A phenylalanine near the amino terminus of the deazaflavin-dependent nitroreductase of Mycobacteriaceae stands out in the site considered here: side chains from several helices of a 77-residue minibinder gather around its ring. All structures and effects that follow come from a structural model, so they are plausible predictions that no experiment has checked.

Target sequence: MTELNDPAGFHANVMTQIRETGGADGFFAQFDMLILHTVGAKSGESRQNPMAYQPGEDGGEFYVFASNNGRDTSSAWYHNALAHPEKVSVEIGGDHYPVTVRDVVGEERDRIYARQAERFENFAEYERKTTRVIPVLGLTRVD

Starting binder: MTREEDLEALLDITSQAAVRYIKKNATVTPKEEKRLKELIFDSDQISKLLVKAIAENKSVDHNILLFAQEILKYIRQ

Here is the predicted structure of the unmutated complex.
Amino acid sequence: MTELNDPAGFHANVMTQIRETGGADGFFAQFDMLILHTVGAKSGESRQNPMAYQPGEDGGEFYVFASNNGRDTSSAWYHNALAHPEKVSVEIGGDHYPVTVRDVVGEERDRIYARQAERFENFAEYERKTTRVIPVLGLTRVD
Amino acid sequence: MTREEDLEALLDITSQAAVRYIKKNATVTPKEEKRLKELIFDSDQISKLLVKAIAENKSVDHNILLFAQEILKYIRQ
């Protein structure tokens, strides 16, 4: 067995656990989990990022948050998704499908972010400390 | 992609999991709560704690538990 003592190995293990369990077991069971697939904004290389999402009230559109742990720059996947929105897809519950990408802004963004911050204390802390508006992407399945 | 980018991409979900575990399973003082809030925003420091926790060859869930323990030790110093 390869020793799993670096970020790349841990990343691979997280992806495997989400794929095998749908995020239903262990610590991730408290979240709604997806794997976001994008292509690099400049490189065009495939990227995969596990993250929590917020289900929409009507069940059609769902949301991801480019918080980047509260840093002043957005996550790379956010930029990738906006640069190549036609190449964005998600893995949820063992299904893999393309999505449309919508950059949510204004009062709508604020409501959605506030719901996330009520559920997860880290998001409330990020908003208090960062000067940027943390982006929210709305994702809708393409059939 | 660098190893640092992989870690940064994972930090949101792992720190959310660890913090919720701490809040449900440990008693933190007001001073420790303040330090926890400061730590969450300190991406360099919290990343170091995650790296330390994943250095042990364990399951993902065990690594997240170790991460929570490292966070507790840090805020209690």
């Amino acid at each position: 067995m390869t020793e799993l003592n670096d970020p790349a190995g841990f990343h691979a293990n997280v992806m495997t656990q989400i794929r095998e369990t749908g995020g239903a077991d262990g610590f991730f069971a408290q979240f709604d989990m997806l794997i976001l697939h994008t292509v690099g904004a400049k490189s065009g290389e495939s990227r995969q990022n596990p993250m929590a999402y917020q289900p929409g009230e009507d069940g059609g559109e769902f949301y991801v948050f480019a918080s980047n742990n509260g840093r002043d720059t957005s996550s790379a996947w956010y930029h990738n998704a906006l640069a190549h929105p036609e190449k964005v897809s998600v893995e949820i519950g063992g299904d893999h499908y393309p999505v449309t990408v919508r950059d949510v802004v204004g009062e709508e963004r604020d409501r959605i972010y506030a719901r996330q911050a009520e559920r997860f204390e880290n998001f409330a802390e990020y908003e208090r400390k960062t000067t940027r508006v943390i982006p929210v992407l709305g994702l809708t399945r393409v059939d | 992609m660098t190893r640092e980018e992989d870690l940064e991409a994972l930090l949101d979900i792992t720190s959310q999991a660890a913090v919720r575990y701490i809040k449900k399973n440990a008693t933190v003082t007001p001073k420790e709560e303040k330090r926890l809030k400061e730590l969450i925003f300190d991406s360099d420091q919290i990343s170091k704690l995650l790296v330390k926790a994943i250095a042990e060859n364990k399951s993902v869930d065990h690594n997240i538990l170790l991460f929570a323990q490292e966070i507790l030790k840090y805020i209690r110093q």

That ring is target Phe10, part of a nonpolar surface with Val14, Phe27, Phe28 and Phe31. Binder helices 1 and 4 cover this surface, while helices 1 to 3 reach a more polar region around target Asn69, Arg71 and Lys129. Every replacement is made in the binder, and each variant is compared with the parent sequence, the best design so far.

Q: What happens with methionine in place of Gln16, lysine in place of Arg20 and tyrosine in place of Ser43?

A: The variant is computed to be strongly unfavorable, with no reliable binding pose. In the parent, Gln16 lies among target phenylalanines, Arg20 hydrogen-bonds to target Gln30, and Ser43 to target Asn69. Tyrosine may be too large for the serine's place, but the replacements cannot be judged separately.

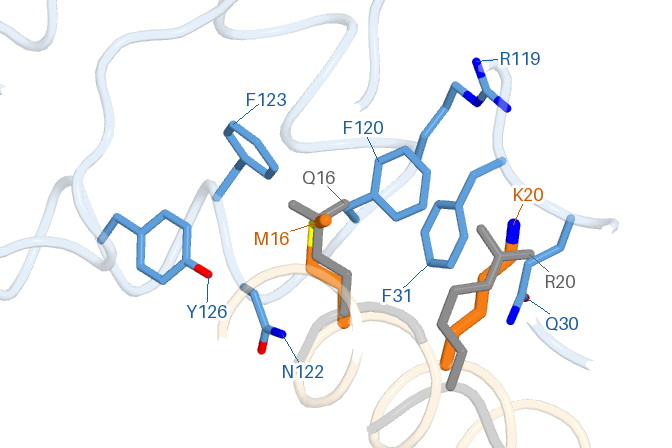
Methionine in place of Gln16 and lysine in place of Arg20, with old side chains gray, new ones orange, and target residues including Gln30, Phe31 and Phe120 blue. In every panel, a dashed line is a polar contact in that particular model; only those that persist from model to model count as bonds in the text.

Q: What about asparagine in place of Lys23 and tryptophan in place of Ser43?

A: This pair is expected to reduce affinity greatly, and the binder's placement becomes uncertain. Neutral asparagine cannot keep Lys23's salt bridge to target Glu121, and tryptophan may crowd the target loop carrying Asn69 and Arg71.

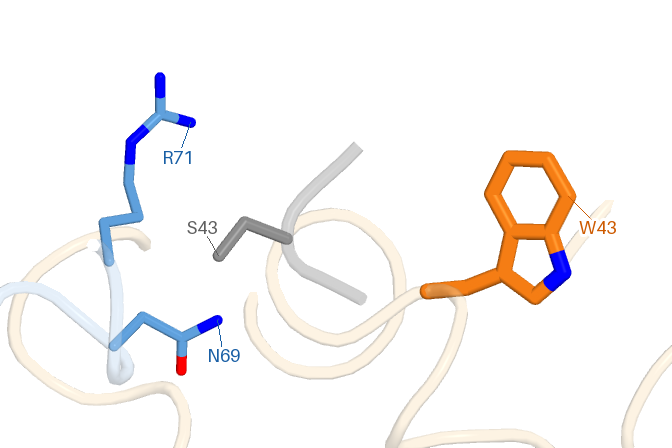
Tryptophan in place of Ser43, overlaid on the parent pose beside target Asn69 and Arg71.

Q: How does the binder fare with phenylalanine in place of Glu8, isoleucine in place of Ala55 and glutamate in place of Val60?

A: These replacements are computed to be unfavorable. Val60 nestles against target Phe10, Val14 and Phe28, whereas glutamate finds no lasting contact, and neighboring binder Asp61 lets go of target Gly26 and Phe27. A charge probably suits this greasy patch poorly. Position 8 also trades its salt bridge with target Arg71 for simple packing, while position 55 stays peripheral.

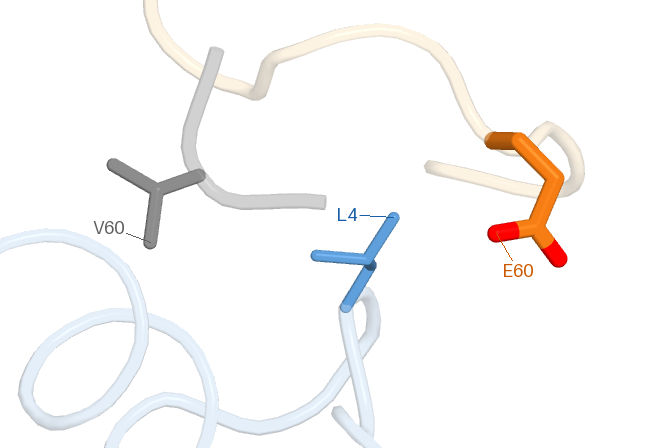
Glutamate in place of Val60, with the parent overlaid on the variant's pose and target Leu4 drawn.

Q: Suppose we put methionine in place of Leu7, leucine in place of Glu8 and leucine in place of Asp44?

A: The combination is expected to reduce affinity sharply, and no dependable complex emerges. In the parent, Leu7 rests on target Pro7, while Glu8 pairs with target Arg71 and Asp44 grazes it. Removing both acids near that arginine may contribute.

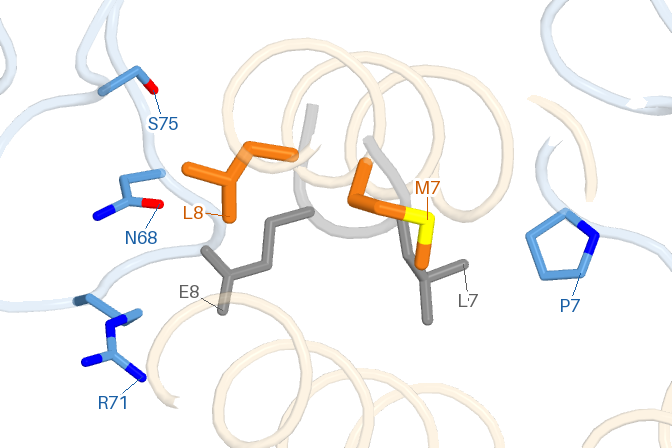
Leucine in place of Glu8 and methionine in place of Leu7, near target Pro7 and Arg71.

Q: What follows from lysine in place of Arg3, glutamine in place of Lys37 and glycine in place of Ile40?

A: The result is computed to be very unfavorable, leaving the pose unsettled. The original residues touch target Pro7, Glu125 and Asn122, respectively. Glycine removes a packing side chain and tends to loosen helices, a possible cause that this variant does not isolate.

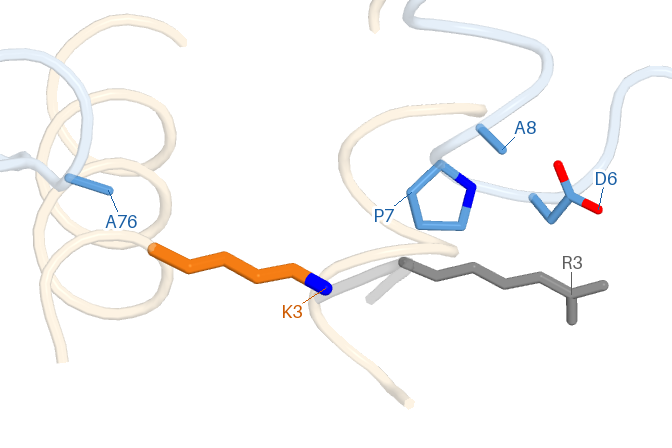
Lysine in place of Arg3, overlaid on the parent pose near target Asp6, Pro7 and Ala8.

Q: And lysine in place of Glu33, with tyrosine in place of Phe41?

A: Together they are expected to reduce affinity greatly, with no trustworthy pose. Glu33 sits near the like charge of target Glu121, so lysine looks reasonable, and tyrosine merely adds a hydroxyl to a ring lying against target Lys129. The contacts do not explain this result.

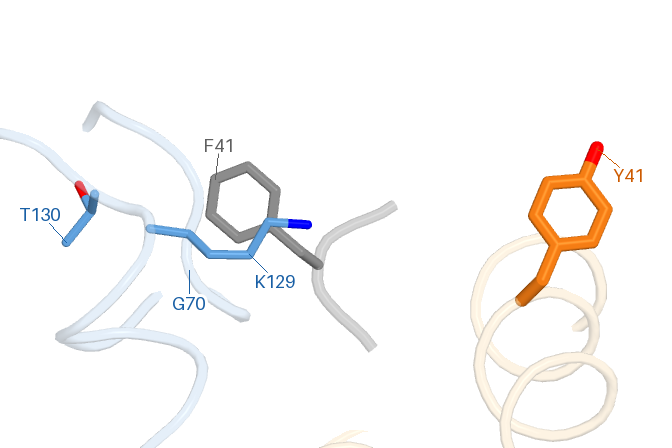
Tyrosine in place of Phe41, overlaid on the parent pose near target Gly70, Lys129 and Thr130.

Q: What is the effect of tryptophan in place of both Tyr21 and Asp44?

A: It is computed to be strongly unfavorable, and the binder cannot be placed with confidence. In the parent, Tyr21 leans on target Phe27 and Asp44 lies at the fringe of target Arg71. Either site may lack room for so large a ring.

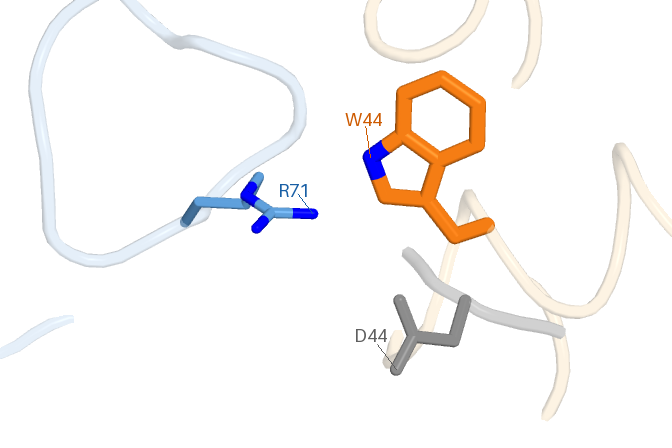
Tryptophan in place of Asp44, overlaid on the parent pose beside target Arg71.

Q: How about glutamine in place of Asp12 and leucine in place of Lys24?

A: This variant is expected to reduce affinity severely and yields no clear pose. Asp12, on helix 1, hydrogen-bonds to target Ser67, Tyr126 and the backbone of Asn69. Since Lys24 has no persistent target contact, disruption of that network is the likelier, though unproven, cause.

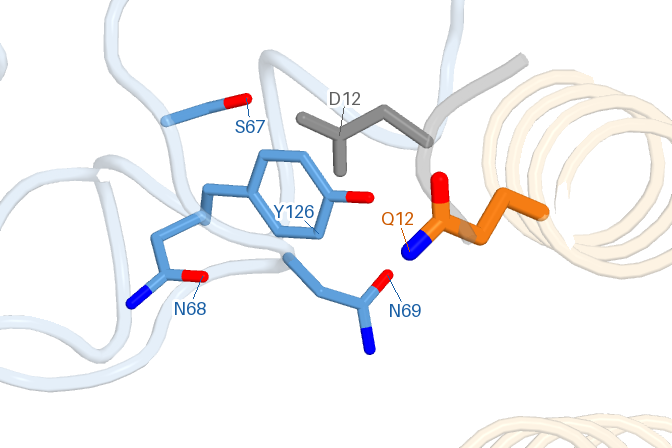
Glutamine in place of Asp12, overlaid on the parent pose among target Ser67, Asn69 and Tyr126.

Q: What would you expect from proline in place of Arg3, leucine in place of Ala17 and aspartate in place of Lys23?

A: The set is computed to be highly unfavorable, and its docking is uncertain. Each replacement is suspect: proline may disturb helix 1 near target Pro7, leucine needs more room against target Phe27 and Phe31, and aspartate could repel target Glu121, the lysine's former partner.

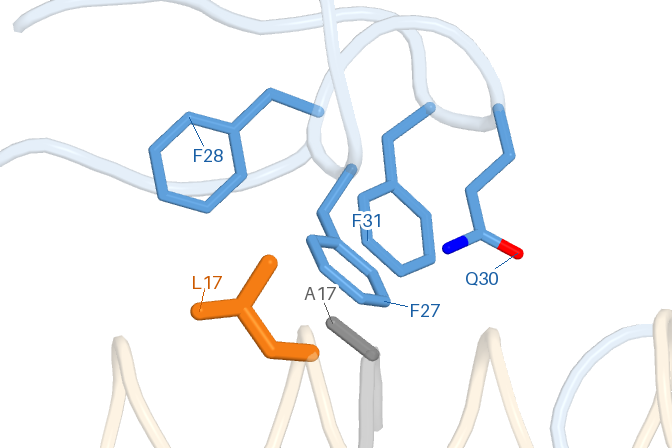
Leucine in place of Ala17, overlaid on the parent pose near target Phe27, Phe28 and Phe31.

Q: What comes of phenylalanine in place of Thr14, leucine in place of Ala17 and tyrosine in place of Ile64?

A: They are expected to reduce affinity by a wide margin, again without a reliable pose. The parent's smaller side chains already meet target Phe10, Phe27, Phe28 and Phe31, so extra bulk may push the surfaces apart despite the compatible chemistry.

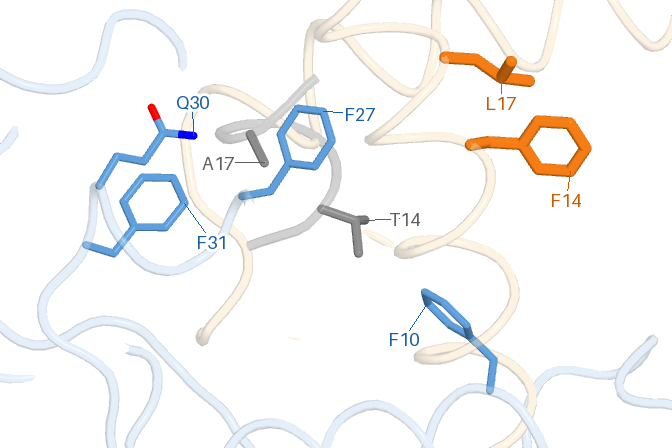
Leucine in place of Ala17 and phenylalanine in place of Thr14, overlaid on the parent pose near target Phe10, Phe27 and Phe31.

Q: What about threonine in place of Phe41 and alanine in place of Asn57?

A: This pair is computed to be favorable. Where Phe41 meets only target Lys129, threonine also touches target Glu125 and Tyr126, and its backbone hydrogen-bonds to that lysine. In a binder loop, Asn57 only brushes the target's amino terminus, whereas alanine makes a backbone hydrogen bond to target Asn5. Smaller side chains may let the main chain approach, though neither earns the credit alone. Both are carried into the new parent sequence.

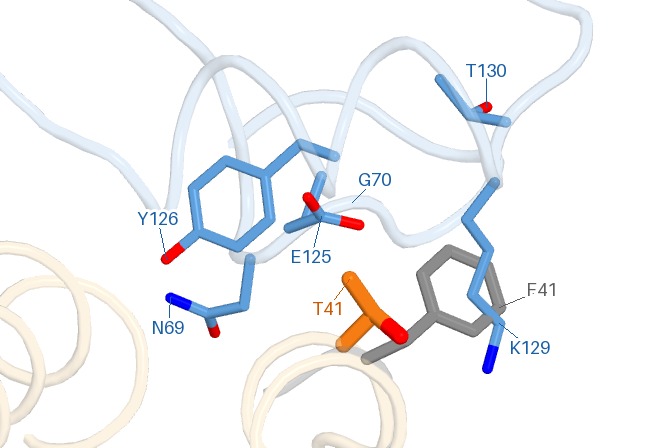
Threonine in place of Phe41, near target Glu125, Tyr126 and Lys129.

Q: How does this parent respond to glutamine in place of Glu5, tyrosine in place of Arg20 and phenylalanine in place of Tyr21?

A: The replacements are expected to reduce affinity. Tyr20 keeps a hydrogen bond to target Gln30 but lacks arginine's bond to the backbone of target Arg119. Position 5 leaves target Ala76, while Phe21 still meets target Phe27. The lost contacts may matter, as may a rearrangement around binder Asp12.

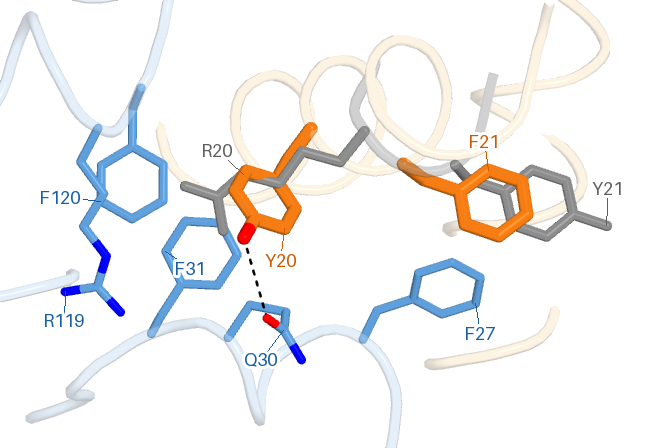
Tyrosine in place of Arg20 and phenylalanine in place of Tyr21, near target Phe27, Gln30 and Arg119.

Q: Suppose we try methionine in place of Leu10, with aspartate in place of both Arg20 and Ser43?

A: The variant is computed to be unfavorable. Met10 keeps leucine's partners, including target Phe10 and Val14, and Asp43 gains salt bridges to target Arg71 and Lys129. The short Asp20, however, loses the hydrogen bonds to target Gln30 and Arg119, which may outweigh any gain.

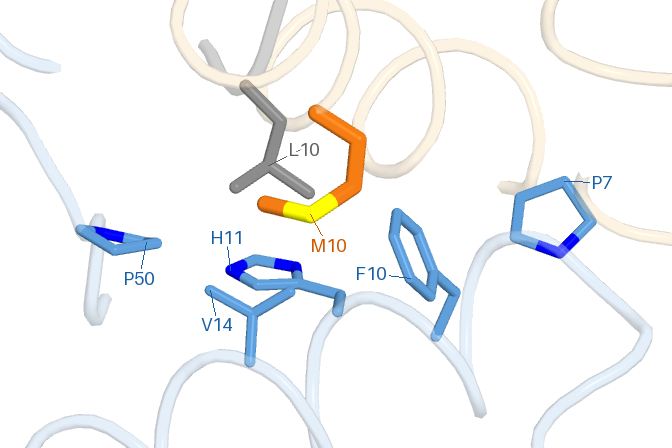
Methionine in place of Leu10, among target Phe10, His11, Val14 and Pro50.

Q: What happens with tryptophan in place of Asp12 and lysine in place of Val19?

A: Predicted affinity is about unchanged, and the parent sequence stays. Tryptophan gives up aspartate's side-chain hydrogen bonds but lies against target Ala52, Phe120 and Phe123. Lys19 gains a salt bridge to target Glu121 as binder Glu8 loses its own to target Arg71. The exchanges seem to cancel.

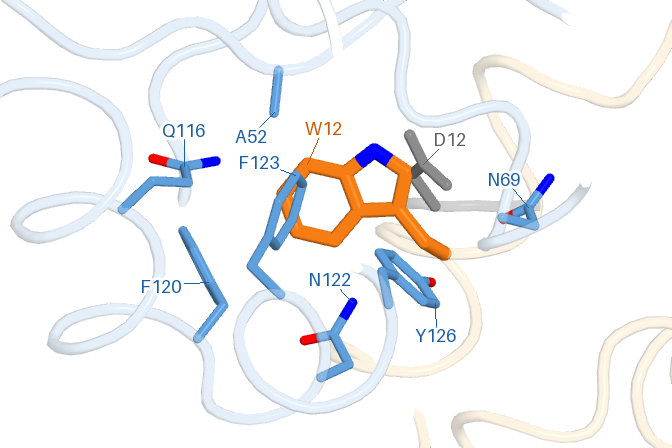
Tryptophan in place of Asp12, near target Ala52, Asn69, Phe120 and Phe123.

Q: And serine in place of Asp12, with isoleucine in place of Tyr21?

A: This pairing is expected to reduce affinity. Isoleucine maintains contact with target Phe27, but serine scarcely reaches target Asn69. It offers neither aspartate's hydrogen bonds nor tryptophan's packing, which plausibly accounts for the decline.

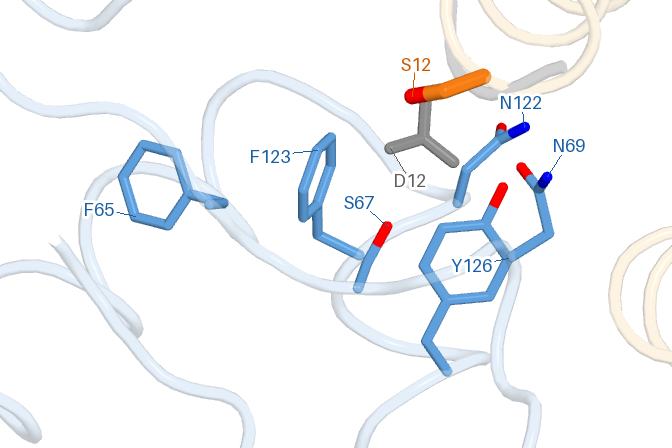
Serine in place of Asp12, near target Ser67, Asn69 and Tyr126.

Q: What follows from alanine in place of Asp6, serine in place of Ala9 and methionine in place of Gln16?

A: These helix 1 replacements are expected to enhance affinity. Ala6 touches target Pro7 as well as His11. Ser9 hydrogen-bonds to target His11 and Asn49, where alanine only rested against the latter. Met16 gives up glutamine's bonds to the target backbone and lies among target Phe31, Phe120 and Phe123, a natural setting for a flexible nonpolar chain. Its earlier appearance in an unfavorable variant may therefore reflect its companions there. All three enter the parent sequence, their separate shares unknown.

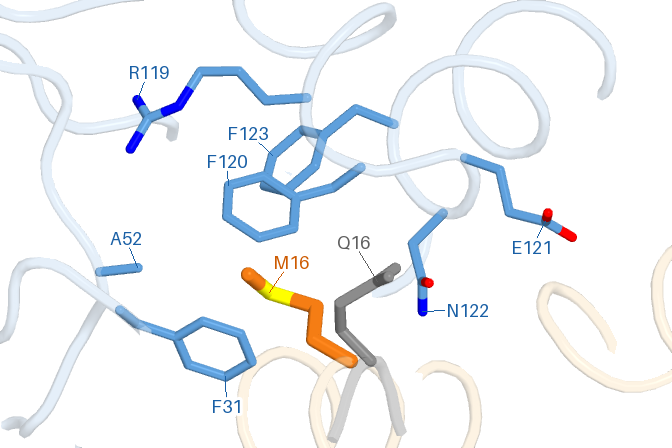
Methionine in place of Gln16, among target Phe31, Phe120, Asn122 and Phe123.

Q: How about tyrosine in place of both Arg3 and Ile64, with aspartate in place of Ser43?

A: The outcome is computed to be strongly unfavorable. The tyrosines retain contact with target Pro7 and Phe27, and Asp43 again forms salt bridges to target Arg71 and Lys129. Elsewhere, binder Tyr21 parts from target Phe27 and binder Ala57 from target Asn5. Tyr64 may displace Tyr21, but the contacts explain so large a drop only partly.

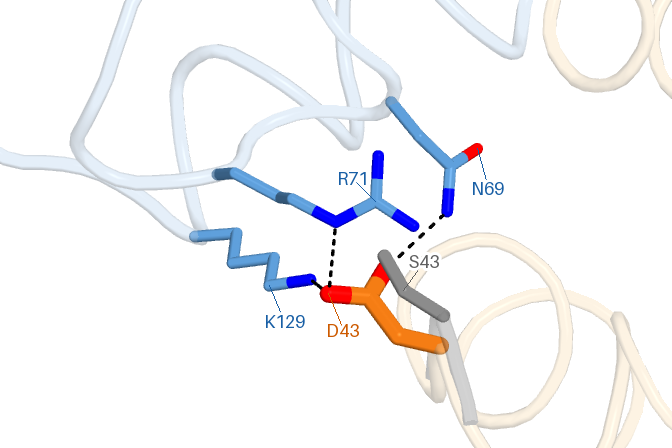
Aspartate in place of Ser43, near target Asn69, Arg71 and Lys129.

Q: What would you expect from isoleucine in place of Ala17, histidine in place of Val60 and valine in place of Ile64?

A: They are expected to reduce affinity greatly, and no convincing pose remains. In the parent, Ala17 faces target Phe31, Ile64 meets target Phe27, and Val60 fits against target Phe10, Val14 and Phe28. Crowding at 17 or a polar ring at 60 could spoil that fit.

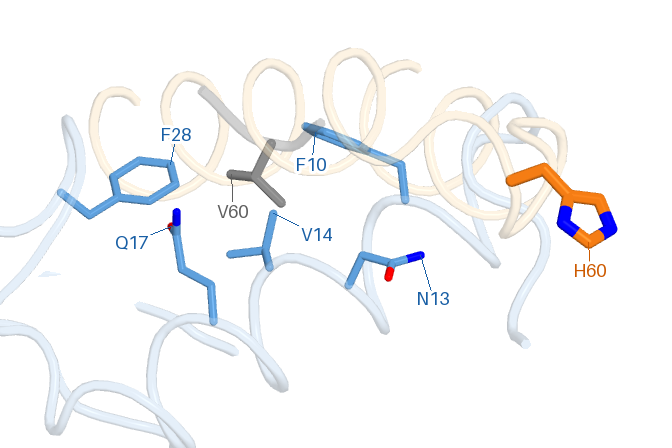
Histidine in place of Val60, overlaid on the parent pose near target Phe10, Val14 and Phe28.

The best design overall carries Ala6, Ser9, Met16, Thr41 and Ala57, and is computed to be far more favorable than the start, with a confidently modelled interface.

Final binder: MTREEALESLLDITSMAAVRYIKKNATVTPKEEKRLKELITDSDQISKLLVKAIAEAKSVDHNILLFAQEILKYIRQ

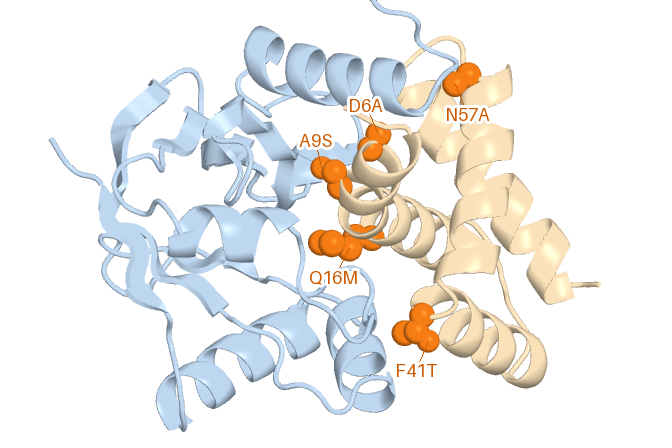
The whole final complex, with the target pale blue, the binder pale orange, and side chains that differ from the start as orange spheres.

For this target, the predictions favor a binder that covers the exposed phenylalanines with moderately sized nonpolar side chains: Leu10 and Val60 at target Phe10, Ile13 at target Phe28, Met16 and a small Ala17 at target Phe31, and Ile64, alongside the ring of Tyr21, at target Phe27. Around this core they favor matched polar partners: Ser9 for target His11 and Asn49, Asp12 for target Ser67 and Tyr126, a long Arg20 for the backbone of target Arg119, Lys23 for target Glu121, and a compact Ser43 for target Asn69 and Arg71. Small residues at binder positions 6, 41 and 57 suit the edges, and tryptophan at 12 is tolerated in the company of Lys19.

The predictions disfavor variants with extra bulk at binder positions 17, 43 or 64, a charged or polar residue at 60, or a replacement for Arg20. Even new salt bridges from position 43 bring no net predicted gain in the variants that have them. Because every variant combines replacements, these preferences are inferences, but together they point toward a close-fitting nonpolar core bordered by polar groups that reach their partners without crowding them.